The binder, a nanobody, covers a patch of helices and an adjoining loop on a DUF86 domain-containing protein from Gammaproteobacteria. This surface mixes hydrophobic side chains, exposed backbone and glutamates. All structures and outcomes here come from computational prediction, and none has been measured.

Target: MSDNAYITSLRVSLSRYQAELGELRQLISLRPLSNLEYRAAERTLQVSIEACIGIAKHWAKALAGHSPQDAYQAFEILCQRGTQPADELGGWRKVIGLRNALVHDYLNIDPEIIRSVISQGYSDRLFVFAEQGLEWLSLKNS

Starting nanobody: QVQLVESGGGLVQAEGSLRLSCLVSGDISSFYSIGWYRQAPGKQREFVARIYGGGYIDYADSVRGRFTISKDNSKKTLYLQMGSLQPEDTAVYYCRLLSAGSYWGQGTQVTVSS

Predicted complex (target, then binder):
């Protein structure tokens, strides 16, 4: 049984983050982002990834019956259990790496990496994953 | 561009069975999930059954044990075998594909009479 307050709060936050990244993607197609806009992109991307990691840990724990050791193992369990395609695990490793850079090395992040992630729609997978996970967790009572 | 076309709906007596089909057309390189949702008059659309991209299958509690979701990759068709149908299963049933985007069919009416 997942915490309904947790799920409700994340749905609201993720809807906002998705809208913000969509707006930034639109701006990138028109002009270079300002420094302020890059900071917003970095922060929104960071919190979106952290939400996905939190969802992955709750989901993997519910499926496996034990807490995953870290973010990577959470996604590994999800892939092994078939809720995520096996060939997506490498992509999640890259997403976790980006979160680590955003948290620990923010002064050294190449702005082109952030621009590319947003402009090419790579962040879309975050919100697809989050929707799947929150829906599953909200329905778990079997 | 992905298109989904449901079929197989109709009128059926309580305790009867129906099989819904969803033909998926267009170019699909991968998907995150494919499944069925339904919407009864005056109610919100609700989840029924889903196959995840890695093969995991999930059902709403209200249909678990009565409905079976399956797919035929060679025909690009998703199925919902509905058994032990009750009047509360009356709804428009929608096929949904979640991949790079979210795609919905137009729906097929299922009506279960007492």
């Amino acid at each position: 049984m997942s915490d309904n307050a947790y799920i409700t709060s994340l749905r609201v936050s993720l809807s906002r983050y998705q809208a913000e990244l969509g707006e930034l993607r639109q701006l990138i197609s028109l002009r270079p982002l300002s420094n302020l806009e890059y900071r917003a992109a970095e922060r929104t991307l960071q919190v979106s990834i952290e939400a996905c990691i939190g969802i992955a840990k709750h989901w993997a724990k519910a499926l496996a019956g034990h807490s995953p050791q870290d973010a990577y193992q959470a996604f590994e369990i999800l892939c092994q259990r078939g809720t995520q395609p096996a060939d997506e695990l490498g992509g999640w490793r890259k997403v976790i790496g980006l979160r680590n850079a955003l948290v620990h090395d923010y002064l050294n992040i190449d702005p082109e990496i952030i621009r590319s992630v947003i402009s090419q729609g790579y962040s879309d997978r975050l919100f697809v994953f989050a929707e799947q996970g929150l829906e599953w967790l909200s329905l778990k009572n079997s | 561009q992905v298109q989904l076309v449901e079929s197989g709906g109709g009128l059926v007596q309580a305790e009867g069975s129906l099989r819904l089909s969803c033909l998926v057309s267009g170019d699909i390189s991968s998907f995150y999930s494919i499944g069925w949702y339904r919407q009864a008059p005056g109610k919100q659309r609700e989840f029924v059954a889903r196959i995840y991209g890695g093969g995991y299958i999930d059902y709403a509690d209200s249909v678990r044990g009565r409905f079976t979701i399956s797919k035929d990759n060679s025909k690009k068709t998703l199925y919902l075998q509905m058994g032990s149908l009750q009047p509360e299963d009356t709804a428009v049933y929608y096929c949904r594909l979640l991949s790079a985007g979210s795609y919905w069919g137009q729906g097929t009416q299922v009506t279960v009479s007492s």

Numbering is sequential along each chain, not by an antibody scheme. Swaps are always in the binder, and each step is compared with the working design, the best so far.

## Step 1: Two tyrosines

Q: CDR1's Y32 rests on target V128, its backbone hydrogen-bonding to Q132. CDR2's Y56 lies against target L63, G82 and T83, with a backbone bond to G82. What do Y32->R and Y56->F do?

A: The variant ranks far lower, with no reliable pose. Either swap could be responsible.

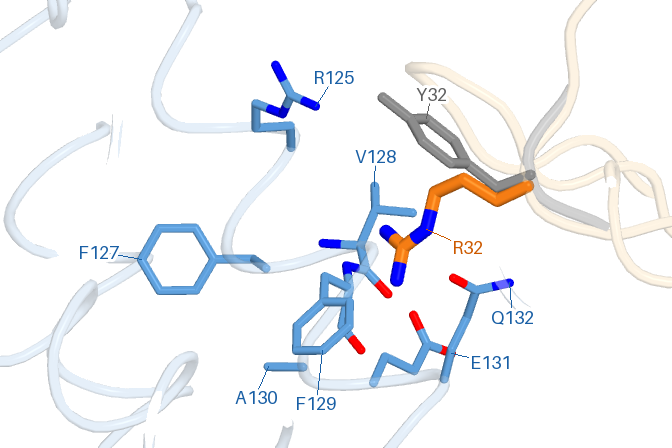
Y32->R on the earlier pose near target V128 and Q132, with the old side chain gray, the new one orange and target residues blue. These views use one predicted model apiece and draw its polar contacts as dashes; the text goes by what most predictions agree on, which may be fewer bonds.

## Step 2: Charge at 56

Q: What if Y56->R alone replaces the ring beside target L63 and T83?

A: Predicted binding is much weaker, and the binder cannot be placed confidently. A flexible, charged chain probably substitutes poorly for a flat ring here.

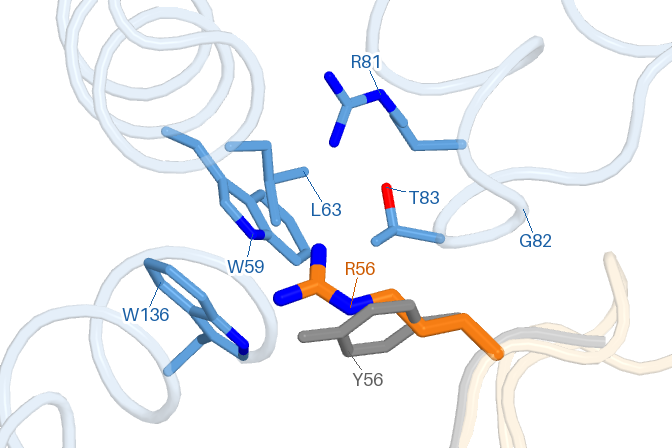
Y56->R on the earlier pose, near target L63, G82 and T83.

## Step 3: Across two loops

Q: In CDR2, G53 grazes target G82 and P85, and D58 grazes W136. CDR3's L98 sits against target V128 and Q132. How do G53->R, D58->L and L98->R fare?

A: The trio ranks higher and becomes the working design. R53 meets target P85 and forms a salt bridge with E88, L58 covers W136 and L139, and R98 pairs with E131 and E135. Binder Y56 also reaches W136, while Y32 loses its bond to Q132. Hydrophobic cover or charge pairing may help, but this step cannot separate them.

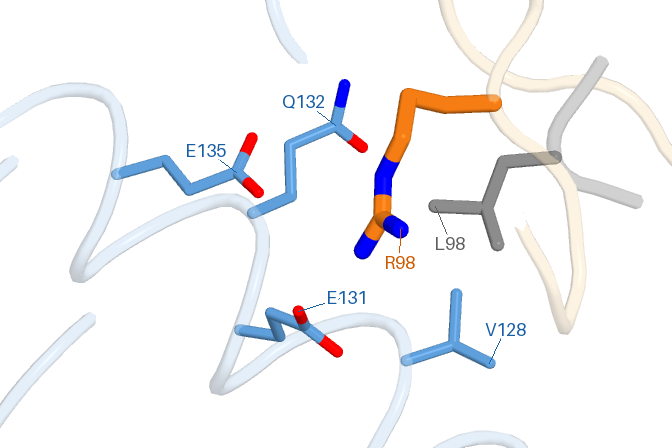
L98->R, with target V128, E131, Q132 and E135.

## Step 4: Position 52

Q: CDR2's Y52 nestles among target W59, T83, Q132 and W136. Can Y52->I do the same job?

A: The swap is predicted to destabilize the complex greatly, leaving no dependable pose. Isoleucine likely lacks the reach and aromatic face to span these residues.

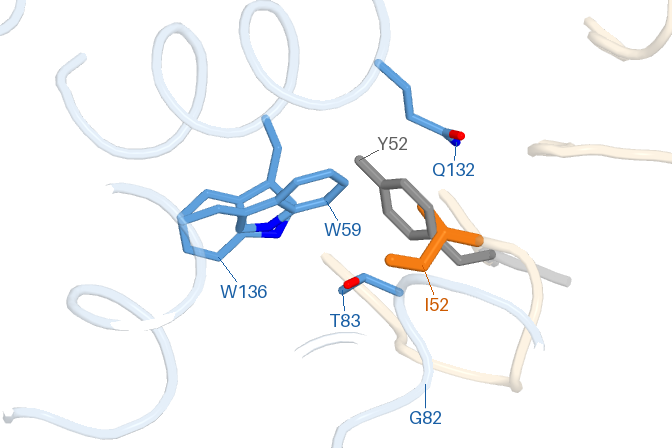
Y52->I on the earlier pose, near target W59, T83, Q132 and W136.

## Step 5: Polar side chains

Q: Binder Y56 and L58 both touch target W136, and L58 also meets L139. What follows from Y56->T with L58->D?

A: The pair scores far below the working design, and its placement is uncertain. Both swaps remove hydrophobic surface, a plausible shared cause.

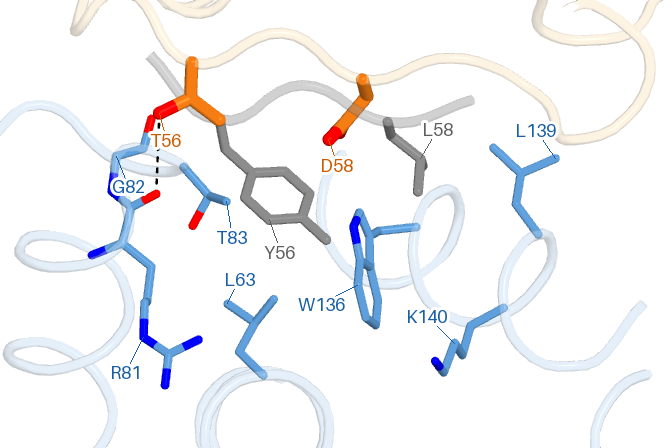
Y56->T and L58->D, with target L63, T83, W136 and L139.

## Step 6: Small residues

Q: CDR2's G55 bonds backbone to backbone with target G82, and CDR3's S99 only brushes V128. What about G55->T plus S99->I?

A: Predicted affinity is much lower, with no trustworthy pose. Threonine may distort a turn that needs glycine, though S99->I could also contribute.

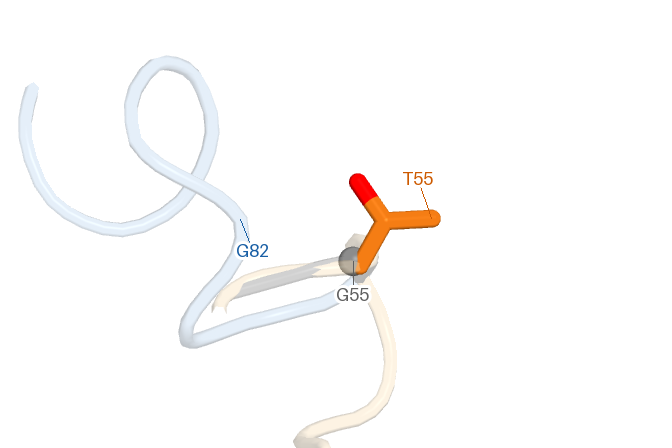
G55->T on the earlier pose, beside target G82.

## Step 7: An amide at 56

Q: Binder Y56 spans target L63, G82, T83 and W136. How does Y56->N compare?

A: It ranks far lower and yields no convincing pose. Asparagine is probably too short and polar to cover that patch.

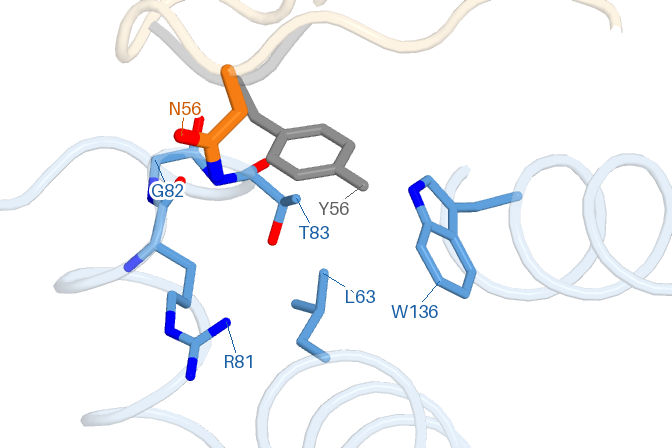
Y56->N on the earlier pose, near target L63, T83 and W136.

## Step 8: A ring at 58

Q: Binder L58 leans on target W136 and L139. What does the larger L58->W do?

A: Predicted binding is far weaker, and no firm pose emerges. The bulky indole may not fit where leucine does.

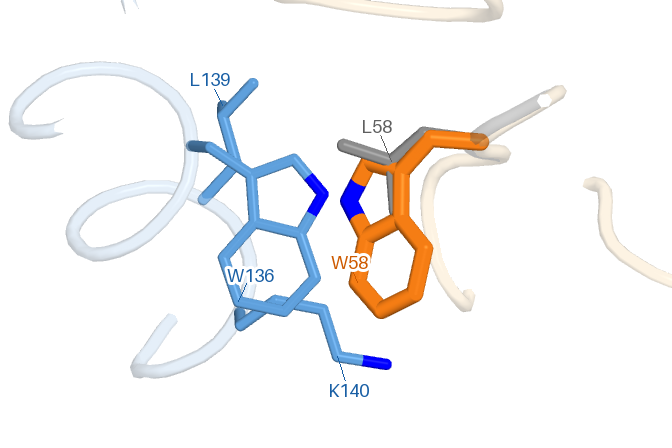
L58->W on the earlier pose, near target W136, L139 and K140.

## Step 9: Branching at 56

Q: Y56->I keeps a hydrophobic group facing target L63 and W136. Is that enough?

A: No, it scores far below the working design, without a credible pose. The position seems to need tyrosine's shape as well as nonpolar surface.

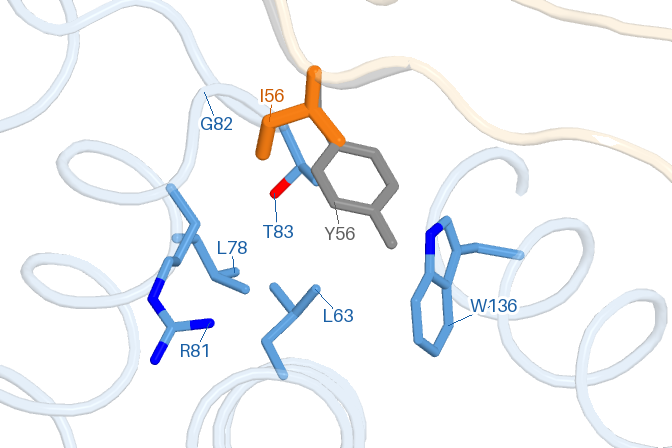
Y56->I on the earlier pose, near target L63, T83 and W136.

## Step 10: Similar side chains

Q: Binder L58 contacts target W136 and L139, CDR3's R96 currently pairs with E135, and S99 skims V128. How do L58->I, R96->K and S99->G fare?

A: Together they are predicted to destabilize the complex severely, and the pose is unresolved. Altered packing, salt-bridge geometry or loop flexibility could each be involved.

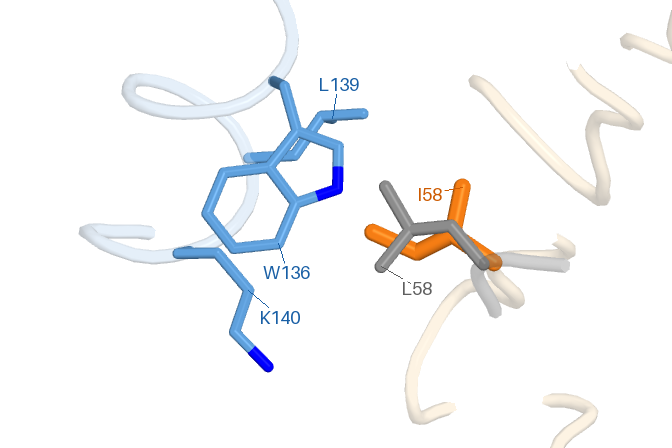
L58->I, with target W136, L139 and K140.

## Step 11: Position 98

Q: Binder R98 forms salt bridges with target E131 and E135. What happens when R98->L restores the starting residue?

A: Predicted affinity is higher, and the swap is kept. L98 rests against target Q132, binder F47 now meets E135, and Y56 hydrogen-bonds to W136. The salt bridges may not have repaid the cost of taking their charges out of water. Step 3's gain therefore probably came from position 53, 58 or both.

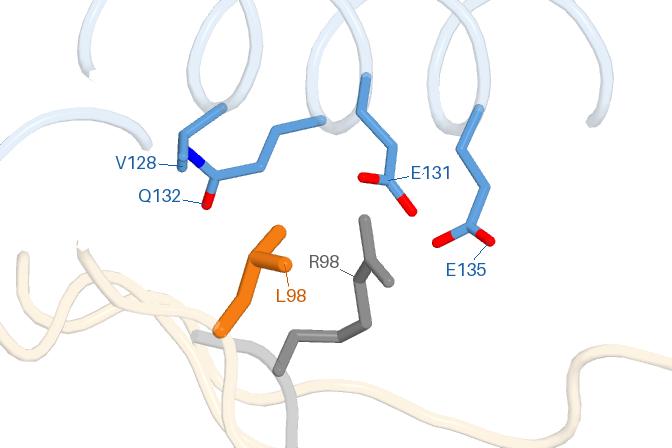
R98->L, with target V128, E131, Q132 and E135.

## Step 12: All three CDRs

Q: CDR1's S33 hydrogen-bonds to target Q132, which binder L98 also touches, while Y56 holds the patch from L63 to W136. What do S33->N, Y56->Q and L98->F bring?

A: The variant ranks much lower and docks differently. N33 grazes target P85, Q56 skims G121, Y122, D124 and R125, and F98 lies on T83, Q84 and P85. Losing Y56 may release the original pose, but that swap is not isolated.

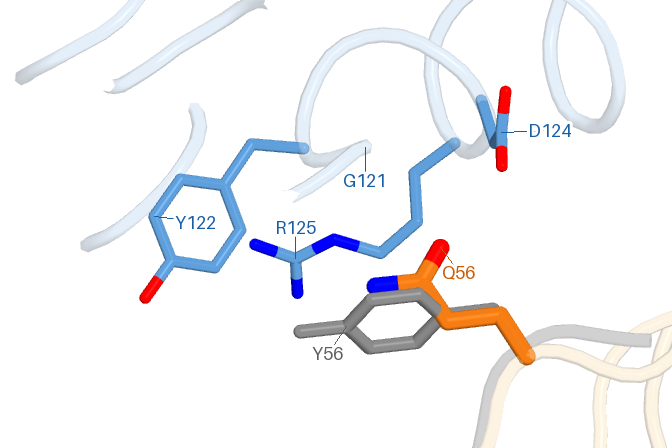
Y56->Q, with the old binder laid onto the new pose, near target G121, Y122, D124 and R125.

## Step 13: Two arginines

Q: CDR2's R50 forms a salt bridge with target E135. Binder R53 touches P85 and now pairs with D87 and E88. What is the effect of R50->N and R53->G?

A: The variant scores above the working design and replaces it. N50 only brushes target E135, and G53 skims G82, T83 and P85. Binder Y32 regains its bond to Q132 and framework Y37 settles against E135, while Y56 loses its bond to W136. Shedding long side chains may let the binder seat better, though neither swap earns the credit alone.

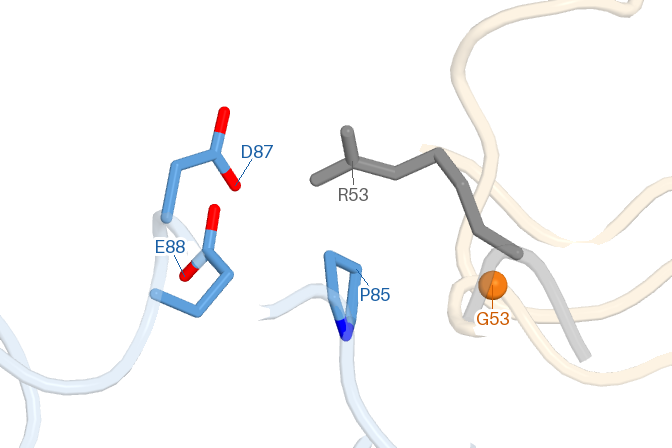
R53->G, with target P85, D87 and E88.

## Step 14: The CDR2 turn

Q: Binder G53 lightly touches the target loop, G54 bonds to G82's backbone, and L58 contacts W136. How do G53->I, G54->L and L58->I perform?

A: Predicted binding is far weaker, with no settled pose. Added bulk may crowd the turn, but L58->I, also present in step 10, could matter too.

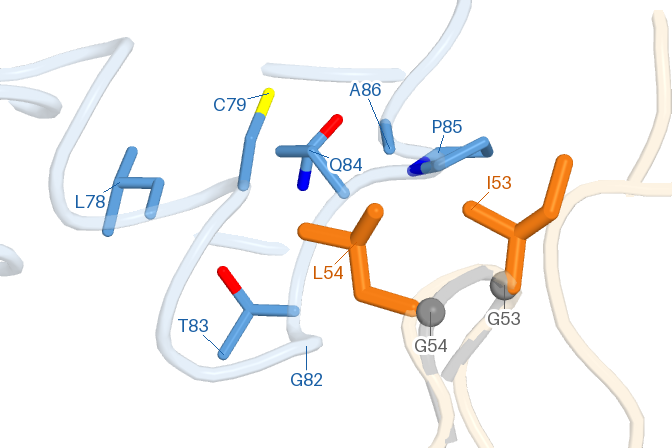
G54->L and G53->I on the earlier pose, near target G82, T83 and P85.

## Step 15: Threonine at 56

Q: Binder Y56 still covers target L63, G82, T83 and W136. What does Y56->T do by itself?

A: It ranks far lower, and the binder's position is uncertain. Like arginine, asparagine and isoleucine, threonine presumably cannot reproduce the ring's broad contact.

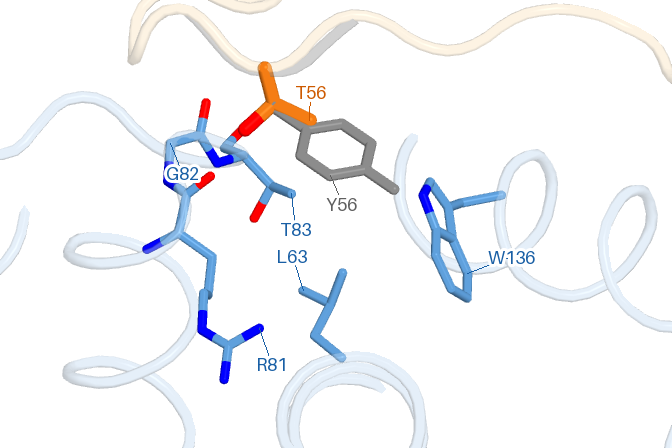
Y56->T on the earlier pose, near target L63, T83 and W136.

## What the target wants

The best design comes from step 13. It ranks far higher than the start, has a confidently predicted interface, and differs only by R50->N and D58->L.

Final nanobody: QVQLVESGGGLVQAEGSLRLSCLVSGDISSFYSIGWYRQAPGKQREFVANIYGGGYILYADSVRGRFTISKDNSKKTLYLQMGSLQPEDTAVYYCRLLSAGSYWGQGTQVTVSS

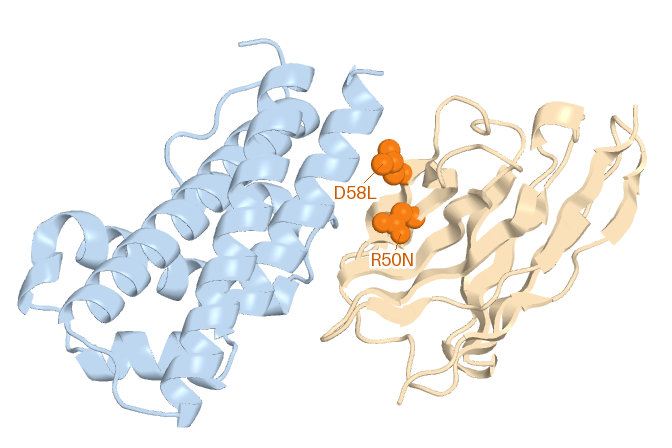
The final complex, with the target pale blue, the binder pale orange and side chains that differ from the start as orange spheres.

The predictions favor tyrosines at binder positions 52 and 56, covering target W59, L63, T83 and W136. They favor leucine at 58, against W136, and at 98, against V128 and Q132. Binder G54 and G55 bond to the backbone of target G82 and look worth keeping, although they were changed only alongside other residues.

Around this core, binder Y32 and S33 hydrogen-bond to target Q132, Y37 and F47 meet E135, and R96 pairs with E131.

The predictions argue against nonaromatic residues at 52 or 56, tryptophan at 58 and, less certainly, bulk at 54 or 55. Despite the target's acidic residues, they prefer leucine to arginine at 98, and N50 with G53 to arginines at both positions.